Nanobody mutations against a GIY-YIG domain protein

The surface this nanobody covers on its target, a GIY-YIG domain-containing protein from the Parcubacteria group, consists of beta strands, an adjoining loop and the end of the C-terminal helix. The structures and outcomes described here are computer predictions, and none comes from an experiment.

Target sequence: MIARKTKRYWVYILESLKDHRTYVGYTKDLEVRLTKHNSGQVKSTKHRRPLIILYKEMFQTKGEAKEKELWWKSRGGRQELKKLFY

Starting nanobody: QVQLQESGGGLVQAGGSLRLSCAASEHTPNVYRVGWFRQAPGKEREFVAAIRVINDYTYYADSVKGRFTISRDNAKRTQYLQMSSLKPEDTAVYYCAAAVIVDTPYVTRPIIYWGQGTQVTVSS

Folding the sequences together gives this model.
């Protein structure tokens, strides 16, 4: 019932201040992952820095998080991003 | 919480100019973007222009590039849309918008606040 028993799975969306486009990601440790992005340790975003966080959501199961990540990467998710961030 | 109030709409001849203003009712932390959308009768609301607050980067729909200029005045918490070379196709209700980032330990997401709209009518 306490945080030790609750696993945390994160889906997040970044915006590049350089190219103005988004990046959708998944991680079990959000703070570590965000540090890697901003320090240039993530190949896909290394040359897109600086990046700001627009969205994060915690899930208790890996399945829920992966489903949400796939949805944000789908046509439907991209349409929703346009409504929220365009 | 935040209320957005547009002003400056009206009737103008084709080729004319008009300046829209949008004032926020209160100080709002975590404003990510401010901007303008428009909706003509029978059409979907469409993007016009926006400013990303963190670095003042501006965005324009292709249909208004070179004719419209978005700006803001931080001291007055007001944003402006200067419209020039107006065409009948620009006739619409113009809505001010502000995207605010809501941040909690477990969820970060934007919320968009909308103004009530101001009518712009461009006659030929």
């Amino acid at each position: 019932m306490i945080a030790r028993k609750t696993k945390r799975y994160w889906v997040y969306i970044l915006e590049s201040l350089k190219d103005h486009r988004t990046y959708v990601g998944y991680t079990k440790d959000l703070e570590v992952r965000l540090t890697k992005h901003n320090s240039g340790q993530v190949k896909s975003t290394k040359h897109r820095r600086p990046l700001i966080i627009l969205y994060k959501e915690m899930f208790q199961t890996k399945g829920e998080a992966k489903e949400k990540e796939l949805w944000w990467k789908s046509r439907g998710g991209r349409q929703e991003l346009k409504k929220l961030f365009y | 919480q935040v209320q957005l109030q547009e002003s400056g709409g009206g009737l103008v001849q084709a080729g004319g100019s008009l300046r829209l203003s949008c004032a926020a009712s209160e100080h709002t932390p975590n404003v990510y973007r401010v901007g303008w959308f428009r909706q003509a009768p029978g059409k979907e609301r469409e993007f016009v222009a926006a400013i990303r607050v963190i670095n003042d980067y501006t965005y324009y729909a292709d249909s208004v590039k070179g004719r419209f200029t978005i700006s803001r005045d931080n001291a007055k918490r007001t944003q402006y849309l200067q419209m020039s070379s107006l065409k009948p196709e620009d006739t619409a209700v113009y809505y001010c918008a502000a995207a605010v980032i809501v941040d909690t330990p477990y969820v970060t997401r934007p919320i968009i606040y909308w103004g009530q709209g101001t009518q712009v009518t461009v006659s030929s």

Both chains are numbered sequentially, without an antibody numbering scheme. Every mutation is in the nanobody, and target residues are marked as such. Each mutant is made from and compared with the current lead, initially the starting design.

Do R52V, N55V and T108Q together improve predicted binding to the target?

Result: No, they make it worse. In CDR2, V52 gives up arginine's salt bridge to target E15 and hydrogen bond to target H20, while V55 gains contact with target L17. In CDR3, Q108 keeps the backbone bond to target K56 and adds one to target I53, but leaves target Y55. The lost charge pair may matter, though no mutation is isolated.

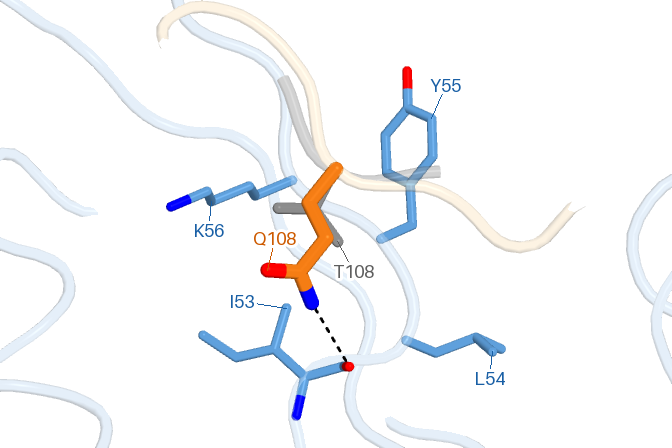
T108Q beside target I53, L54, Y55 and K56, with the old side chain gray, the new one orange and target residues blue. Each close-up shows one of several predicted models, with close polar atoms joined by dashes; a bond that most other predictions lack is treated as absent in the text.

How is predicted binding affected by A99R?

Result: Negatively. This CDR3 alanine has no steady target contact, whereas arginine hydrogen-bonds to the backbone of target L84 and Y86 and lies against target L84 and F85. These gains do not explain the decline.

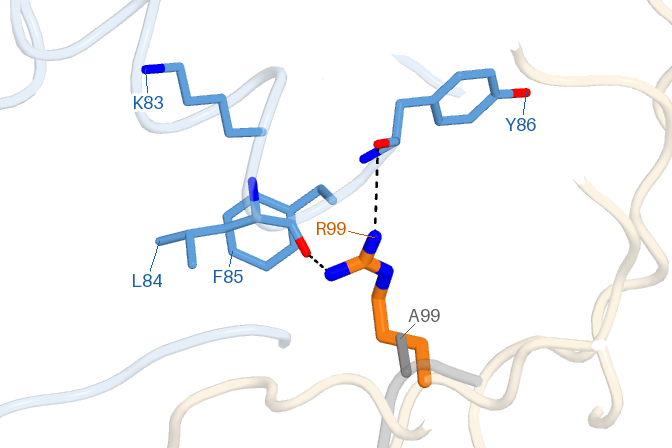
A99R beside target K83, L84, F85 and Y86.

Does combining R52F, I101F and P105T improve predicted binding, or is it a liability?

Result: It is a major liability, and the mutant cannot be placed reliably on the target. Phenylalanine cannot supply R52's salt bridge to target E15. The replaced CDR3 residues, I101 and P105, only graze the target, but changing them could alter the loop's shape.

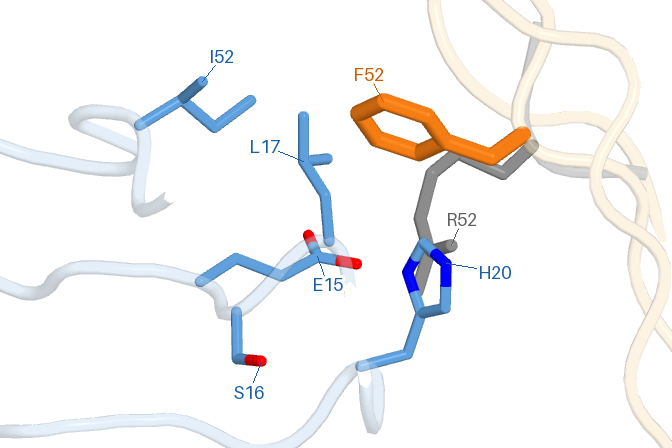
R52F beside target E15, S16, L17, H20 and I52.

Do Y32W, R52D and Y106Q improve predicted binding?

Result: No, they weaken it. In CDR1, W32 still touches target L54 but lacks tyrosine's hydrogen bond to target E15. D52 puts a negative charge near that same glutamate, probably replacing attraction with repulsion. In CDR3, Q106 retains the backbone bond to target M58 but loses the packing on target R8 and M58.

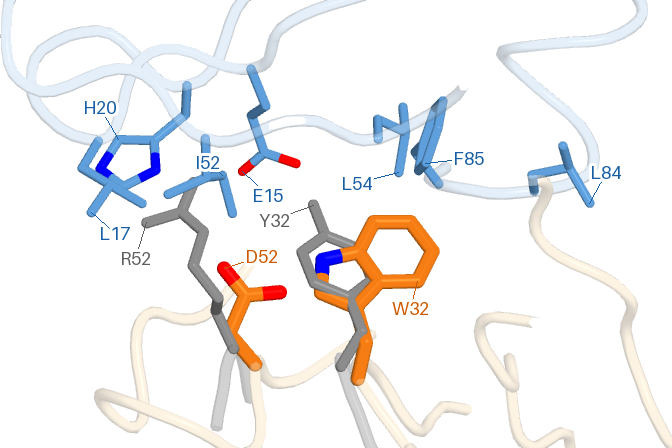
Y32W and R52D with target E15, L17, H20, I52, L54, L84 and F85.

How is predicted binding affected by P110H?

Result: Negatively. The CDR3 proline rests on target L84 and F85. Histidine hydrogen-bonds to the backbone of target L54 and sits against target Y55 and F85. Meanwhile, nanobody Y32 loses its contacts with target E15 and I52, a shift that may contribute in this mutant.

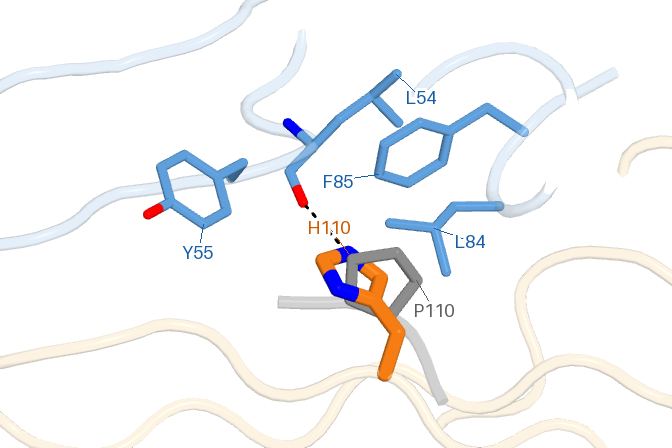
P110H beside target L54, Y55, L84 and F85.

Does the set Y57A, T104E and T108P improve predicted binding, or is it a liability?

Result: It is a severe liability, with no trustworthy binding position. Alanine removes the CDR2 tyrosine that stacks against and hydrogen-bonds to target H20. T104 and T108 both bond to target K56 through their backbones. Proline has no amide hydrogen to donate, so it may disrupt strand pairing at 108, although the other mutations could also be responsible.

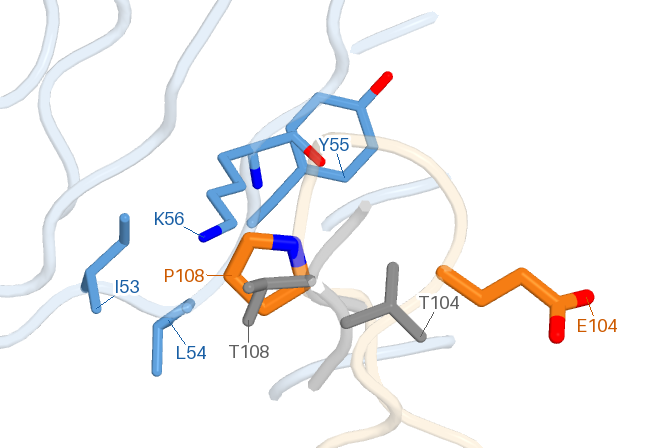
T108P and T104E, laid onto the earlier design's pose, with target I53, L54, Y55 and K56.

Does Y106K improve predicted binding to the target?

Result: No, it is roughly neutral. Lysine loses tyrosine's contact with target R8 but keeps both the packing and the backbone bond with target M58. The aromatic ring appears dispensable.

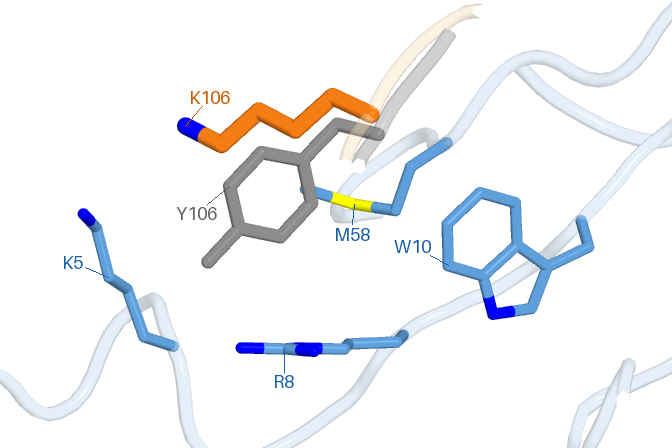
Y106K with target K5, R8, W10 and M58.

How is predicted binding affected by Y32R, R33F and Y59L?

Result: Very negatively, and the modelled placement becomes unreliable. In the current lead, Y32 hydrogen-bonds to target E15, and its CDR1 neighbor R33 forms a salt bridge with it and bonds to the backbone of target F85. Y59, in CDR2, only brushes target E15 and H20. An arginine at 32 apparently cannot make up for the combined changes.

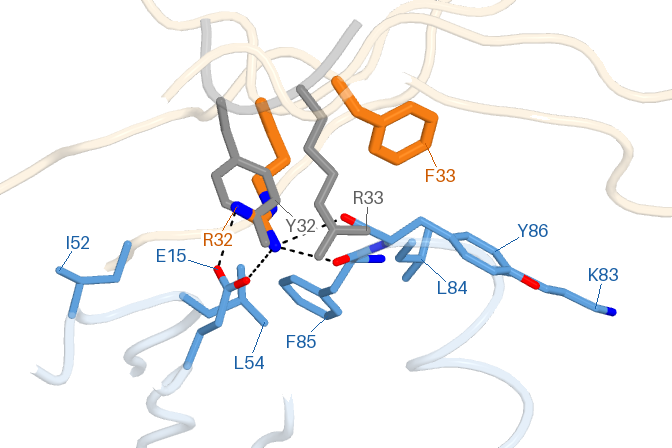
Y32R and R33F with target E15, I52, L54, K83, L84, F85 and Y86.

Does Y106R improve predicted binding, or is it a liability?

Result: Neither; it is about neutral. Like lysine, arginine gives up target R8 while preserving the packing and backbone bond with target M58. A long side chain with a hydrocarbon stem seems sufficient here.

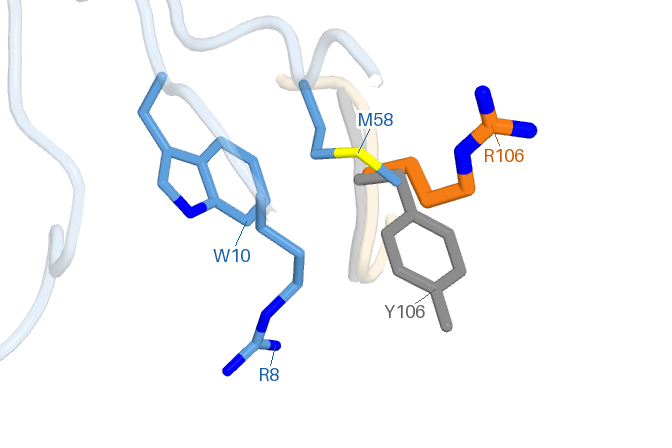
Y106R with target R8, W10 and M58.

Does P110F improve predicted binding?

Result: No, it makes it worse. Phenylalanine keeps proline's contacts with target L84 and F85 and extends to target L54 and Y55. The wider contact does not account for the setback, which might instead reflect losing proline's restraint on the loop.

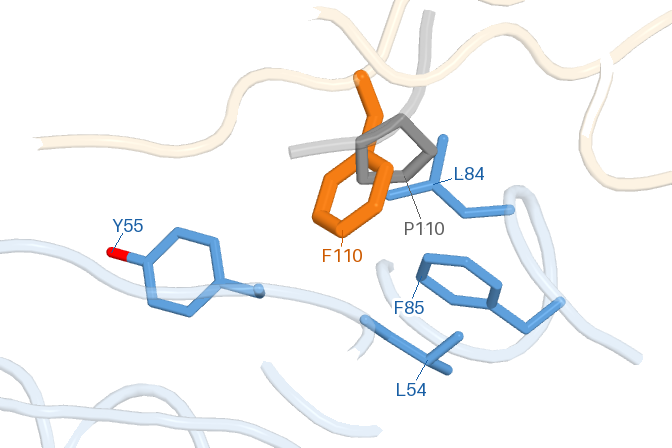
P110F beside target L54, Y55, L84 and F85.

How is predicted binding affected by I101L?

Result: Positively. Isoleucine scarcely reaches target L54, while leucine packs against it, and nanobody Y59 gains contact with target H20. Leucine branches farther from the backbone, which plausibly gives a closer hydrophobic fit at the same size. This mutant becomes the current lead.

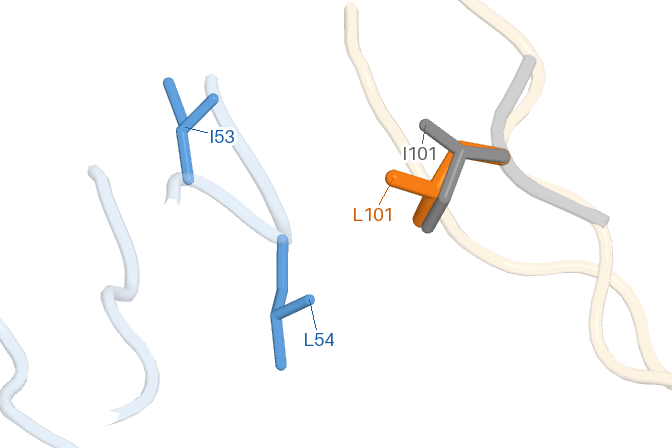
I101L beside target I53 and L54.

Does combining L101N, Y106E and T108S improve predicted binding, or is it a liability?

Result: It is a large liability, leaving no dependable model of the complex. Asparagine replaces the hydrophobic partner of target L54 with a polar one, glutamate replaces the ring on target R8 and M58, and serine trims the threonine lying on target Y55 and K56. Together they probably strip too much nonpolar surface from CDR3.

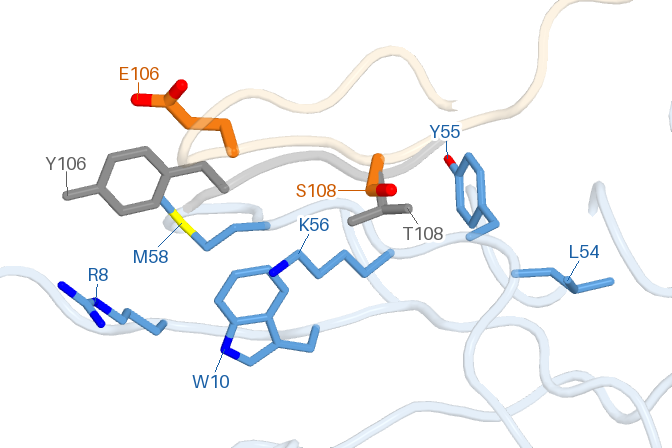
Y106E and T108S with target R8, W10, L54, Y55, K56 and M58.

Does P110H improve predicted binding with L101 in place?

Result: No, it makes it far worse. Histidine again bonds to the backbone of target L54, this time keeping proline's contacts with target L84 and F85. Nanobody I112 loses its packing on target L84, as does T108 on target K56, but other contacts form, so the size of the drop is hard to explain.

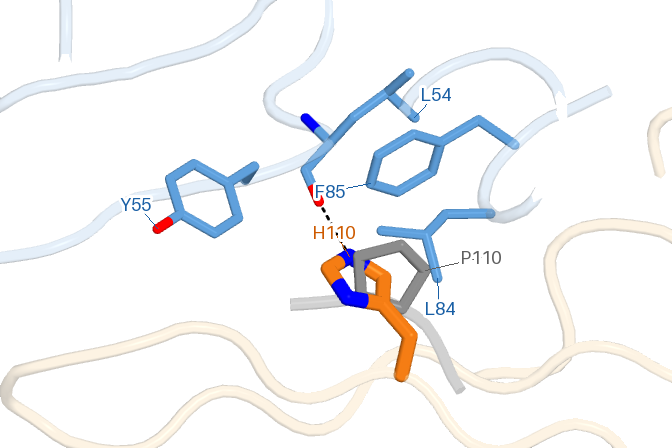
P110H beside target L54, Y55, L84 and F85.

How is predicted binding affected by A99R with L101 in place?

Result: Negatively. Alanine just skims target Y86, while arginine bonds to the backbone of target K83, L84 and Y86 and packs along target L84 to Y86. Again, the added contacts leave the decline unexplained.

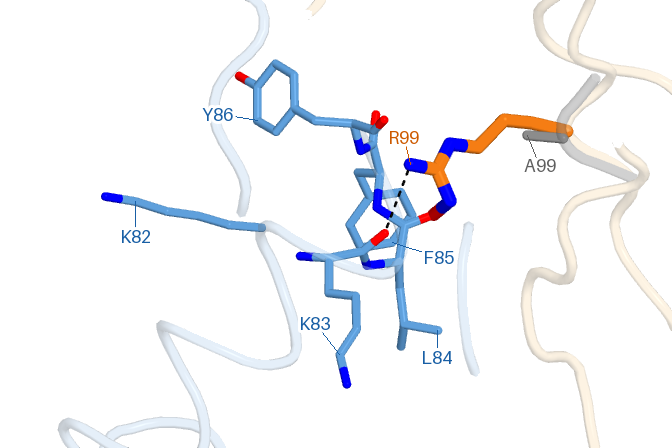
A99R beside target K82, K83, L84, F85 and Y86.

Does the set R52F, P105R and R109L improve predicted binding, or is it a liability?

Result: It is a serious liability. F52 lies against target E15, L17 and H20, but arginine's salt bridge and hydrogen bond are gone. CDR3 positions 105 and 109 make only glancing contact before and after. The clearest loss is thus at 52, though loop changes may share the blame.

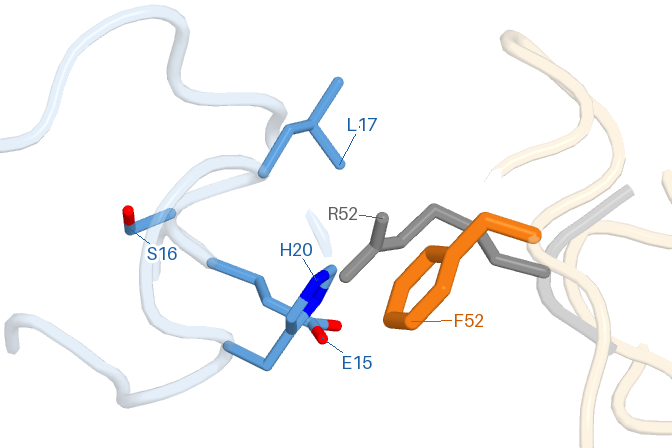
R52F beside target E15, S16, L17 and H20.

Do T58P, A99R and P110H together improve predicted binding to the target?

Result: Yes, and this mutant becomes the current lead. R99 reaches farther than alanine, bonding to the backbone of target K83 and L84. H110 bonds to the backbone of target L54 and keeps target L84, though not target F85. Nanobody D103 loses its salt bridge to target K56, and T104 its hydrogen bond there. CDR2 position 58 has no steady contact as threonine or proline. Since A99R and P110H each hurt alone, the gain may come from their interplay or from proline shaping CDR2, and no single mutation can be credited.

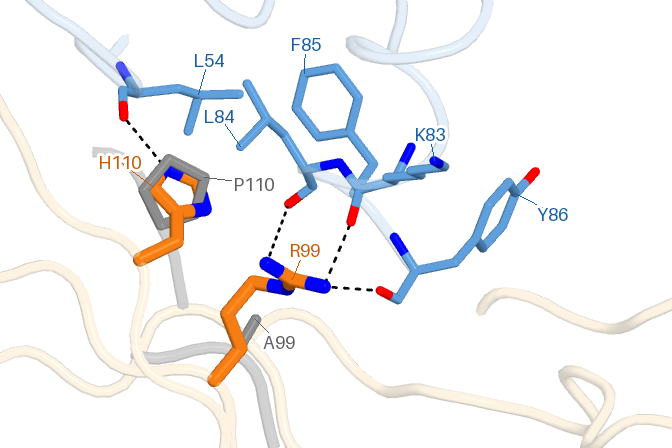
P110H and A99R with target L54, K83, L84, F85 and Y86.

That mutant is the best overall, carrying I101L, T58P, A99R and P110H. It is predicted to bind far better than the starting design, with moderate confidence in the modelled interface.

Final nanobody: QVQLQESGGGLVQAGGSLRLSCAASEHTPNVYRVGWFRQAPGKEREFVAAIRVINDYPYYADSVKGRFTISRDNAKRTQYLQMSSLKPEDTAVYYCAARVLVDTPYVTRHIIYWGQGTQVTVSS

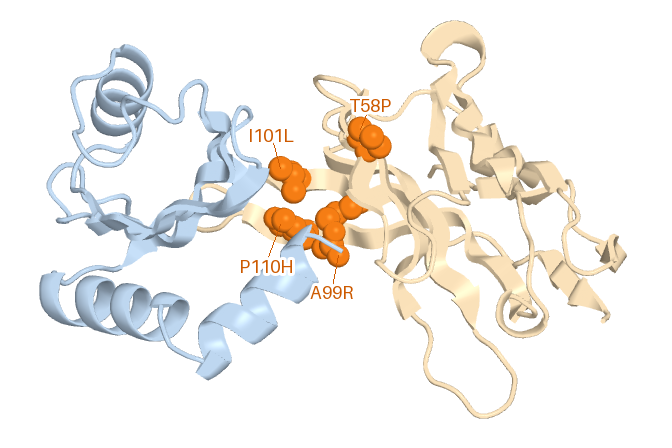
The whole final complex, with the target pale blue, the nanobody pale orange and side chains that differ from the start as orange spheres.

The predictions favor a binder that surrounds target E15 with positive charges and hydrogen-bond donors, here R33, R52, Y32 and Y59, and meets target H20 with R52 and the aromatic Y57. Every mutant that replaces R52 fares worse, though always alongside other mutations. Hydrophobic side chains cover the rest of this side, with nanobody I54 on target L17 and framework F37 and F47 on target Y86.

Along the target strand, the models favor backbone pairing of nanobody 108 with target K56 and nanobody 106 with target M58. Threonine serves at 108, while 106 accepts tyrosine, lysine or arginine. Leucine at 101, against target L54, is the only mutation predicted to help on its own. Near the target's C-terminus, the favored options are A99 with P110, or R99 with H110 accompanied by P58.

The predictions argue against a negative charge facing target E15, proline in the paired stretch of CDR3, combined polar substitutions along that loop, and bulkier residues introduced singly at 99 or 110, however attractive their extra contacts look.